User: The target is the DUF559 domain-containing protein from Stieleria neptunia: MLRNRRCRNQKFRREYPIAPYTVDFCCVDLKLIVEVDGKQLQTDEGRQYDQRRDQYLAEQGYQVVRIPGYEALRNPAAVRHQIEHAIDALL
The starting design is a 64-residue minibinder: ESLEDVFWKLLEKYRETKDEEKFLKDLQEEAKEFKGKEEYEKELYRLAILFILIILNEEEEENQ

In silico complex, binder last:
């Protein structure tokens, strides 16, 4: 009754450190990261940094949901559903 | 006053109106005062997502 298959009362931490990186939002209990994606790949160094970061987070067992920032403003319902879906998949 | 300070003030109004579209529209309008500051656009996006996470969590609490 109180716990169902889709409990979404999950707590997210802002600016959460997963050394040597810091992530925008992290639900520690689920190891779920929500990242604002506004960057464009503009340099080889930037792409290598992102690749190393993504690999490290995956090796630590985290799942990452990347959200285009403009979508959070333009279509918040779709972004909410994306986050809910990710939470449900990890419950 | 930071953009985050504006966010919390608008959130208080949201709790009275429950108008999500108005909240995000007002946030975007107020954010124009910060145009030109480094990372302002990404800060705006992070706050929009923070709002979504807040309302998502509040709805879960209401269902307890």
């Amino acid at each position: 009754m109180l716990r169902n298959r889709r409990c979404r009362n999950q707590k997210f931490r802002r600016e959460y450190p997963i050394a040597p990186y810091t992530v925008d939002f992290c639900c520690v209990d689920l190891k779920l990261i929500v990242e604002v994606d506004g960057k464009q790949l503009q340099t080889d160094e930037g792409r290598q940094y992102d690749q190393r970061r993504d690999q490290y987070l995956a090796e630590q067992g985290y799942q990452v949901v990347r959200i285009p920032g403009y979508e959070a403003l333009r279509n918040p319902a779709a972004v909410r559903h994306q986050i809910e879906h990710a939470i449900d998949a990890l419950l | 006053e930071s953009l985050e300070d504006v966010f919390w003030k608008l959130l208080e109004k949201y709790r009275e109106t429950k108008d999500e579209e108005k909240f995000l529209k007002d946030l975007q309008e107020e954010a124009k005062e910060f145009k030109g500051k480094e990372e302002y656009e990404k800060e705006l996006y992070r706050l929009a997502i923070l709002f979504i996470l807040i309302i998502l969590n509040e709805e879960e609490e209401e269902n307890q």
Where do they meet?

Expert: The binder's third helix lies across a hydrophobic target surface that includes F12, F25, V36, L73 and I83, bordered by charged residues such as R14, D24 and R80. All structures and binding effects here come from prediction, not laboratory measurement.

User: In the first round, does R to K at position 46 strengthen or weaken the complex?

Expert: Neither, by prediction. Lysine preserves this third-helix position's salt bridges to target E15 and D24, so either positive side chain seems to serve. The starting design remains the incumbent, the best so far.

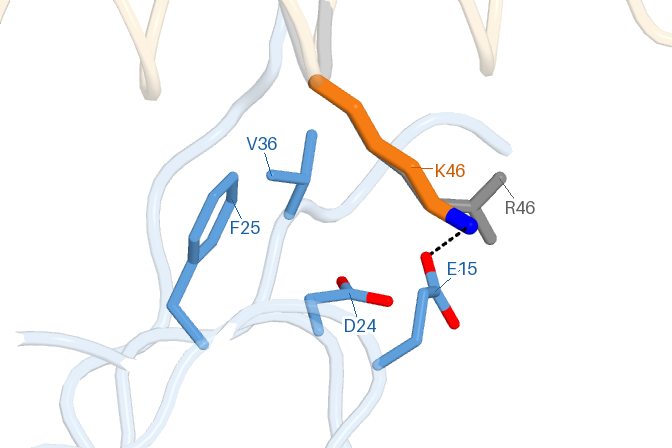
R to K at position 46 near target E15 and D24, with the old side chain gray, the new orange and target residues blue. In every panel, a dashed line is a polar contact in that particular model; some don't hold up in repeat predictions, and the text doesn't count them.

User: True or false: Y to V at position 45 makes a weaker binder.

Expert: True, predicted binding weakens. Tyrosine rests against target V36, G69, Y70 and L73, while the shorter valine reaches only the first two. That lost coverage probably matters.

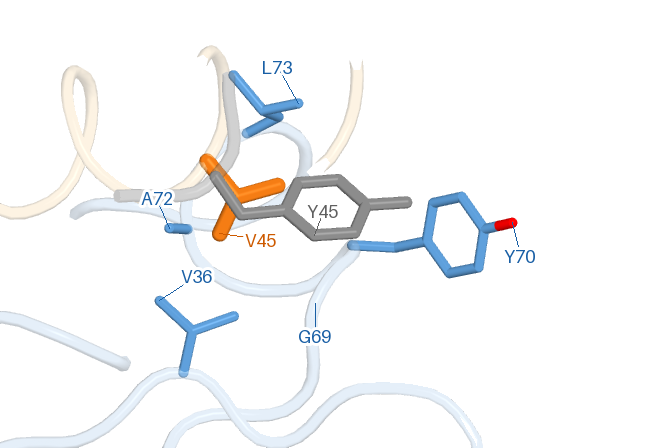
Y to V at position 45, near target Y70 and L73.

User: Tell me whether E to R at position 60 affects binding.

Expert: It seems to: predicted binding improves, and this becomes the incumbent. Glutamate, late in the third helix, pairs with target R8. Arginine instead bridges to target E84 and D88 and hydrogen-bonds to Q10, apparently a better use of the position. Binder L56 also gains contact with target I83.

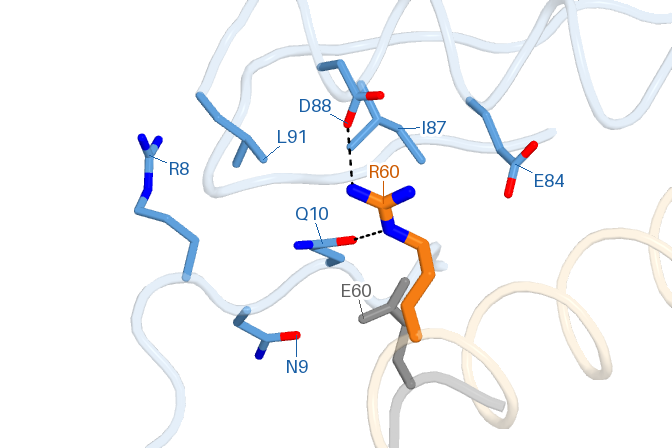
E to R at position 60, near target R8, E84 and D88.

User: If built, would K to R at position 42 beat the incumbent?

Expert: Probably not; they are predicted to be even. Lysine only grazes target V36 and G38. Arginine hydrogen-bonds to the V36 backbone, without evident benefit.

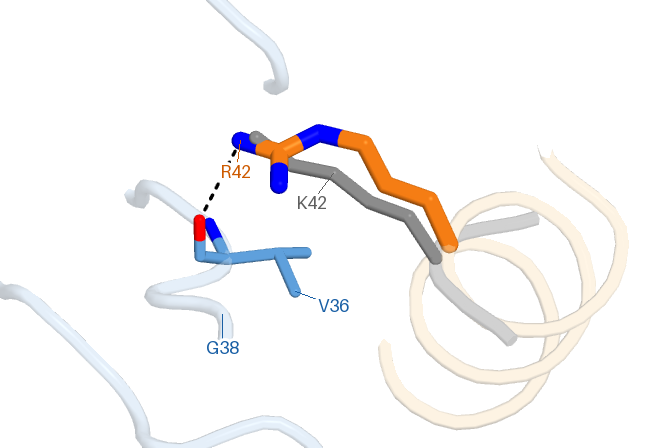
K to R at position 42, near target V36 and G38.

User: Does Y to W at position 45 strengthen or weaken the complex?

Expert: Neither, in the model. Tryptophan retains target G69, Y70 and L73 and adds V36 and G38, suggesting that tyrosine already covers the useful surface.

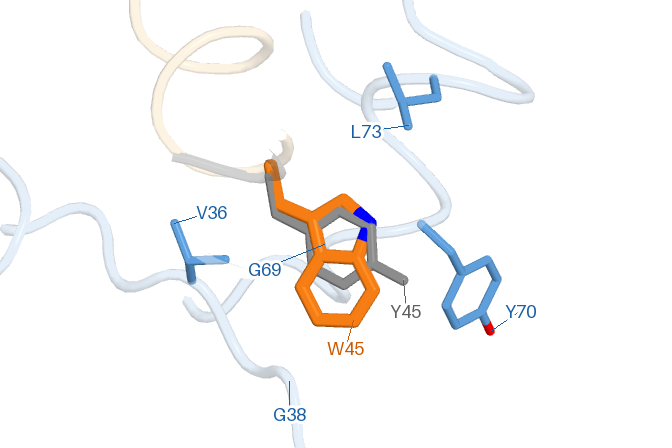
Y to W at position 45, near target V36, Y70 and L73.

User: True or false: L to R at position 50 weakens binding.

Expert: False; predicted binding barely shifts. Both side chains lie against target R14 and F25. Arginine brings like charges together, but its hydrocarbon stem may stand in for leucine.

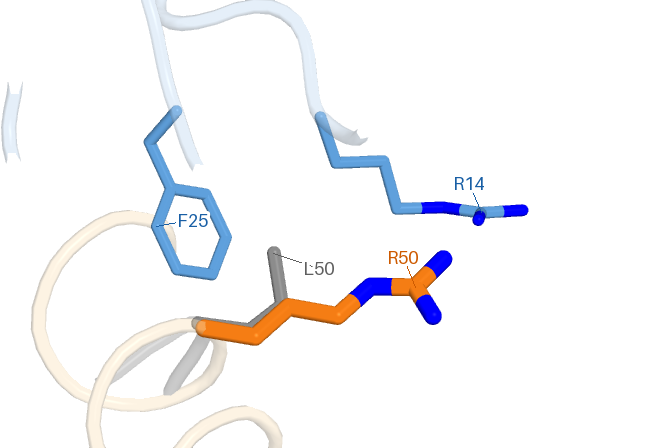
L to R at position 50, near target R14 and F25.

User: Tell me whether E to L at position 20 affects binding.

Expert: It doesn't appear to in the prediction. This second-helix position trades a salt bridge with target R80 for nonpolar contact with P76, perhaps an even exchange.

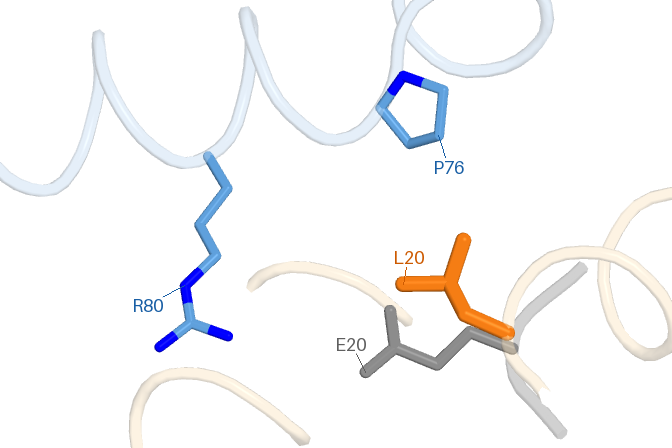
E to L at position 20, near target P76 and R80.

User: Would K to N at position 42 beat the incumbent?

Expert: Probably not; a tie is expected. Asparagine merely brushes target G38 and K39, as marginal as lysine, although binder E41 gains a salt bridge to target K39.

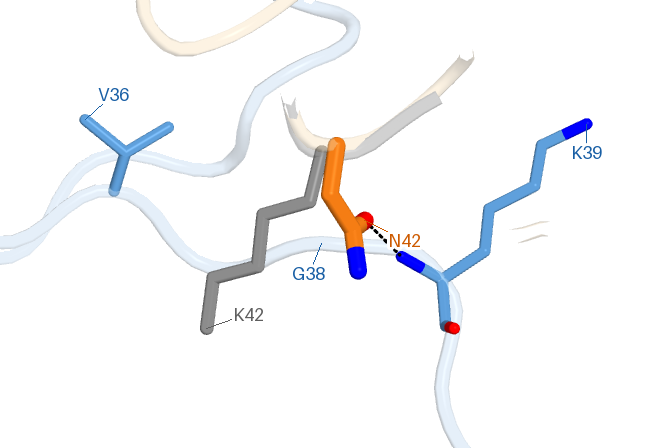
K to N at position 42, near target G38 and K39.

User: Does Y to F at position 45 strengthen or weaken the complex?

Expert: Neither, as modelled. Phenylalanine covers the same target G69, Y70 and L73, implying that the ring matters and the hydroxyl is dispensable.

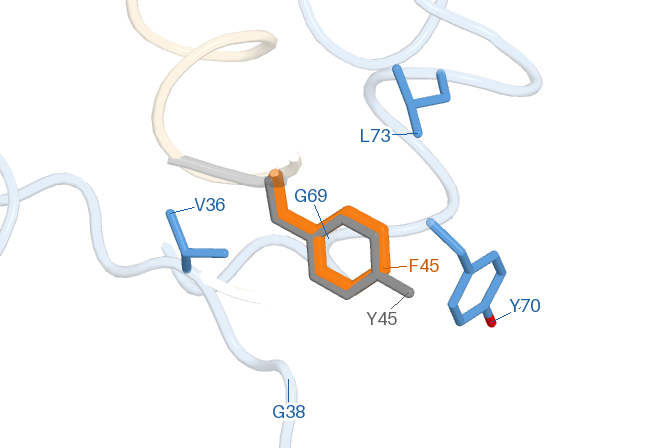
Y to F at position 45, near target G69, Y70 and L73.

User: True or false: L to Y at position 53 weakens binding.

Expert: True, by prediction. Leucine nestles among target F12, F25 and I83, whereas tyrosine keeps only F12. Its larger, polar-tipped ring probably fits this hydrophobic spot poorly. The salt bridge from binder E20 to target R80 also disappears.

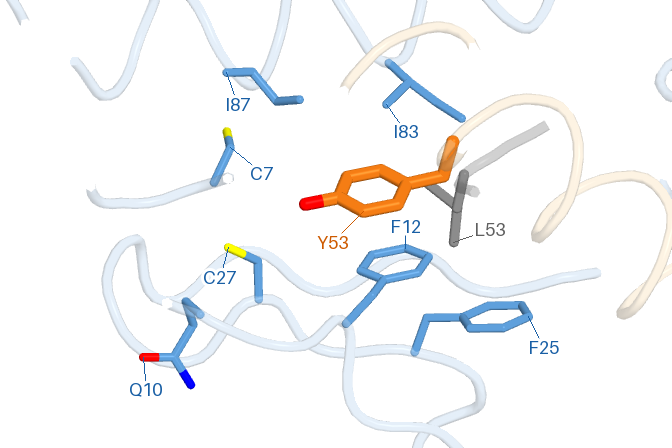
L to Y at position 53, near target F12, F25 and I83.

User: Tell me whether this set affects binding: Y to M at position 45, R to H at 46, I to K at 55 and E to A at 61.

Expert: It seems to: predicted binding weakens. M45 loses target L73, H46 replaces the salt bridge to target D24 with a hydrogen bond, and K55 puts positive charge beside target R80. A61 has no stable contact. No single substitution can be blamed.

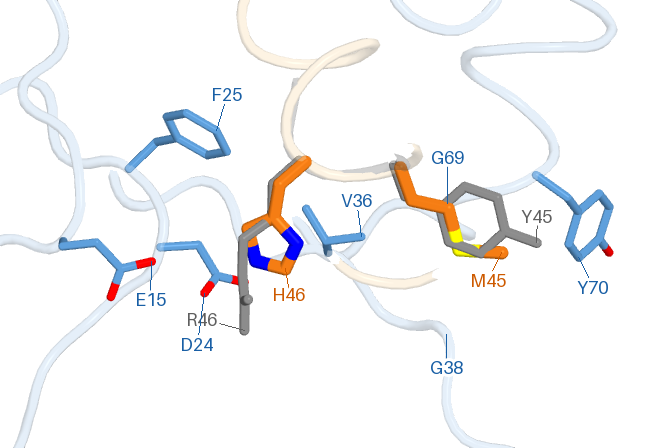
Y to M at position 45 and R to H at 46, near target D24 and Y70.

User: If built, would R to Y at position 46 beat the incumbent?

Expert: Probably not; they come out even in the model. Tyrosine gives up the salt bridge to target D24 but hydrogen-bonds to R14 and spreads over E15, D24 and F25, which may compensate.

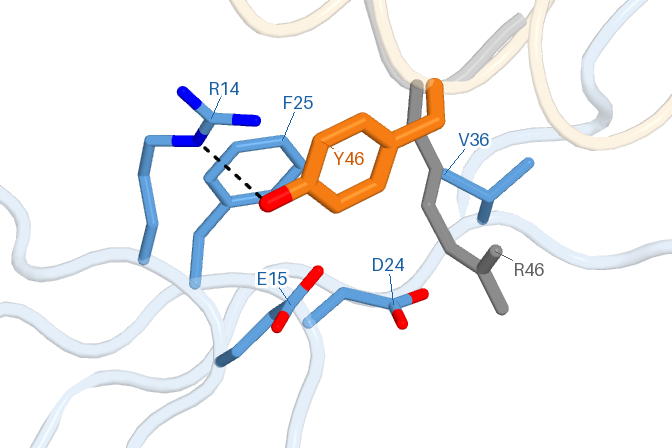
R to Y at position 46, near target R14, D24 and F25.

User: Do R to L at position 46, L to M at 53, R to Q at 60 and E to D at 61 together strengthen or weaken the complex?

Expert: They weaken it greatly, by prediction. L46 and Q60 forfeit the salt bridges to target D24, E84 and D88, M53 exchanges target I83 for V34, and D61 holds no lasting contact. Lost charge pairing is a plausible cause, though not isolated.

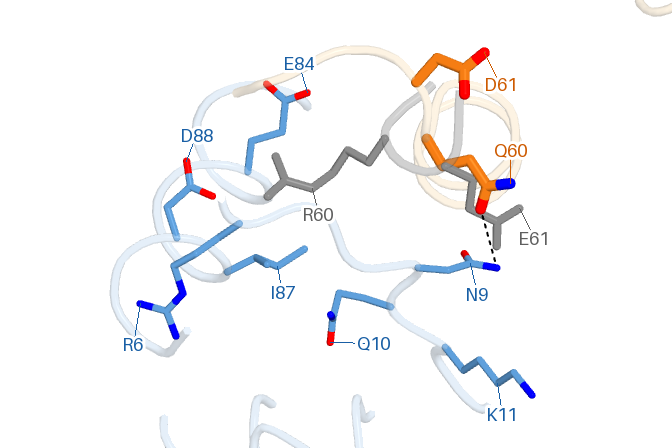
R to Q at position 60 and E to D at 61, near target K11, E84 and D88.

User: True or false: A to W at position 48 weakens binding.

Expert: True, modelled binding drops. Alanine sits against target A72 and L73. Tryptophan adds target P76 and a hydrogen bond to the A72 backbone, but binder Q28 and I52 lose contacts with that same patch, suggesting that it crowds its neighbours.

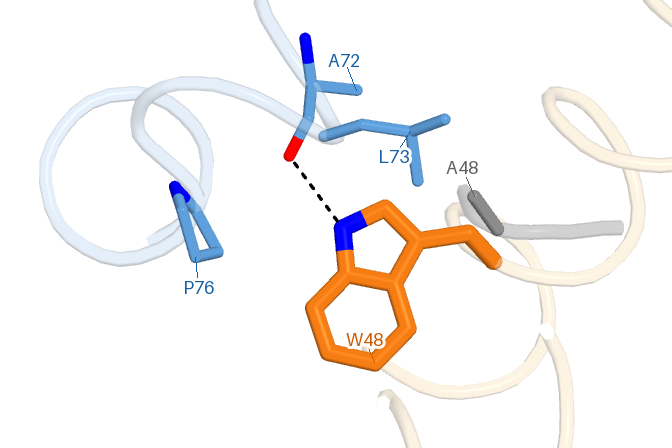
A to W at position 48, near target A72, L73 and P76.

User: Tell me whether E to M at position 61 affects binding.

Expert: No effect is apparent in the prediction. Glutamate only skims target K11 and methionine finds no consistent partner, so little seems at stake.

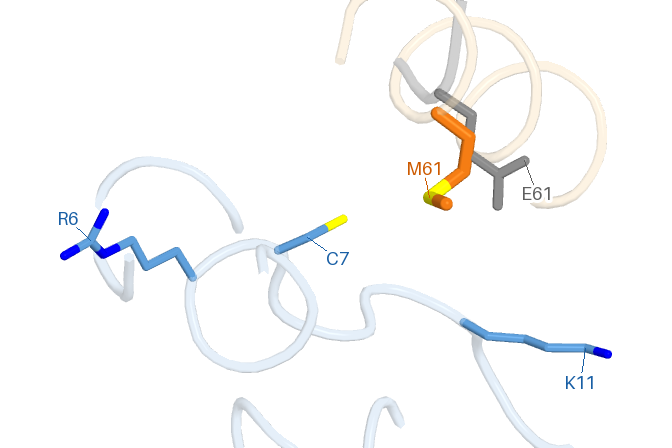
E to M at position 61, near target K11.

User: Would a variant with L to F at position 24, K to R at 42, I to V at 49 and L to I at 56 beat the incumbent?

Expert: Most likely, yes: predicted binding improves, and all four carry forward. F24, on the second helix, stays against target P76, while R42 grazes target D24. V49 keeps target F25 and V36 but loses I67 and A72. I56 adds target R80 to I83 and E84, and binder Q64 now hydrogen-bonds to the backbone of target R8. R42 alone made no clear difference earlier, and the credit cannot be assigned.

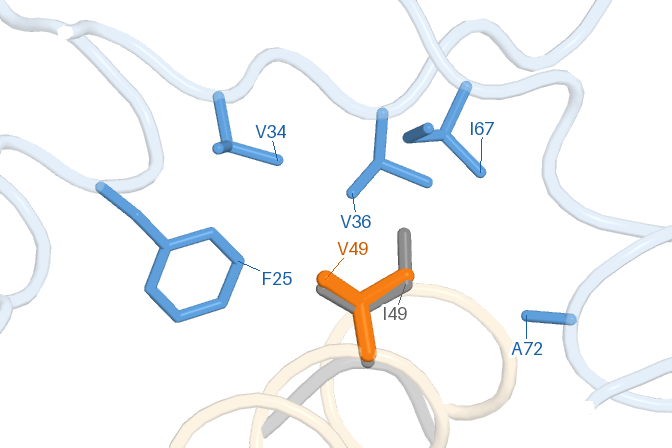
I to V at position 49, near target F25, V36 and I67.

User: Does N to Y at position 57 strengthen or weaken the new incumbent's complex?

Expert: Neither, as computed. Asparagine hardly engages, whereas tyrosine meets target K11, F12, C27 and I87. Binder L53 loses target I83, however, possibly offsetting that gain.

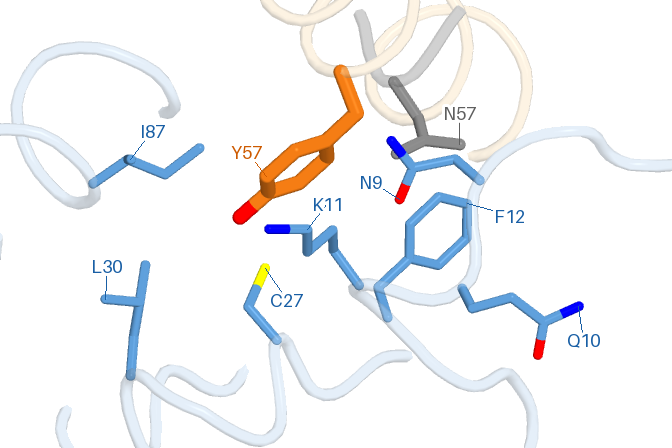
N to Y at position 57, near target K11, F12 and I87.

User: True or false: combining F to S at position 24, R to Y at 46, L to F at 53 and R to Y at 60 weakens binding.

Expert: True, it is predicted to be far weaker. Small, polar S24 nearly loses target P76, and the tyrosines surrender the salt bridges to target D24, E84 and D88. F53 retains leucine's partners and adds target V34. Y46 was tolerated alone, which points toward the others or the combination.

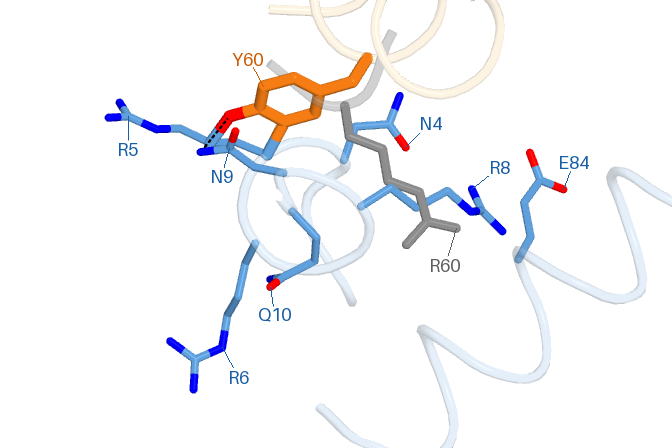
R to Y at position 60, near target R8, N9 and E84.

User: Tell me whether this set affects binding: F to L at position 24, Q to M at 28, R to Y at 46 and L to V at 53.

Expert: It seems to: computed binding weakens. L24 and M28 maintain contact with target P76 and L73 respectively, and Y46 trades its salt bridge for hydrogen bonds. The shorter V53 misses target I83, and binder R60 loses target E84. Either loss could contribute.

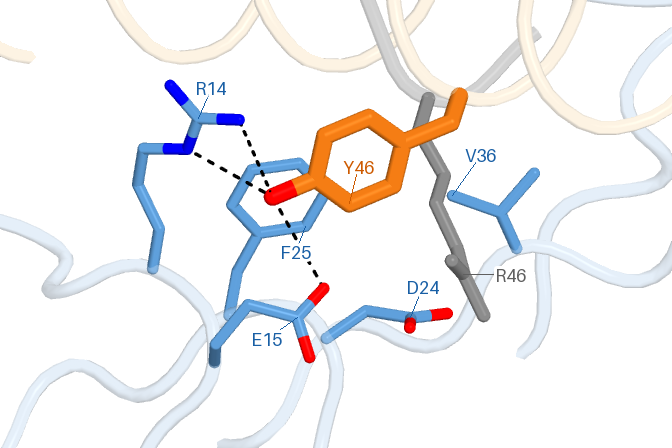
R to Y at position 46, near target R14, E15 and D24.

User: Which design is best overall?

Expert: The predictions favor this sequence: ESLEDVFWKLLEKYRETKDEEKFFKDLQEEAKEFKGKEEYERELYRLAVLFILIIINEEREENQ
It differs from the start by carrying F24, R42, V49, I56 and R60, and its interface is modelled with confidence.

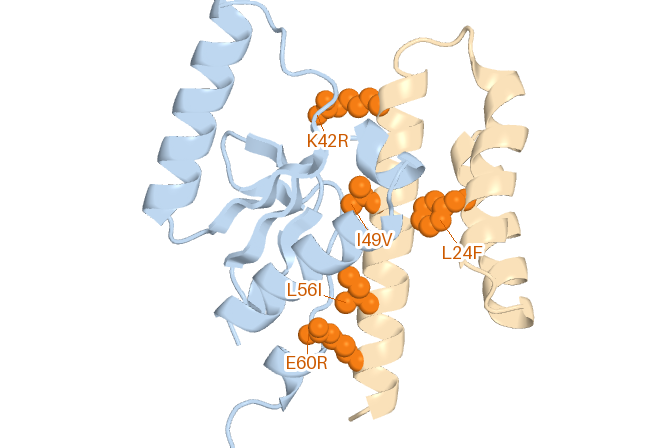
The final complex, with the target pale blue, the binder pale orange and the substituted side chains as orange spheres.

User: What does this target want from a binder?

Expert: The predictions favor a helix with a hydrophobic face and matching charges at its edges. That means an aromatic ring at binder position 45 reaching target Y70 and L73, a small residue at 48, and leucine at 53 spanning target F12, F25 and I83. Aliphatic side chains at binder 49, 52 and 56 complete the face, with F24 against target P76. Arginine is favored at 60, facing target E84 and D88, while binder 46 accepts arginine, lysine or tyrosine, and 42 and 61 tolerate change.

The predictions disfavor valine at 45, tryptophan at 48, tyrosine at 53 and combinations that strip away the salt bridges at both 46 and 60. Extra contacts alone often bring no predicted gain.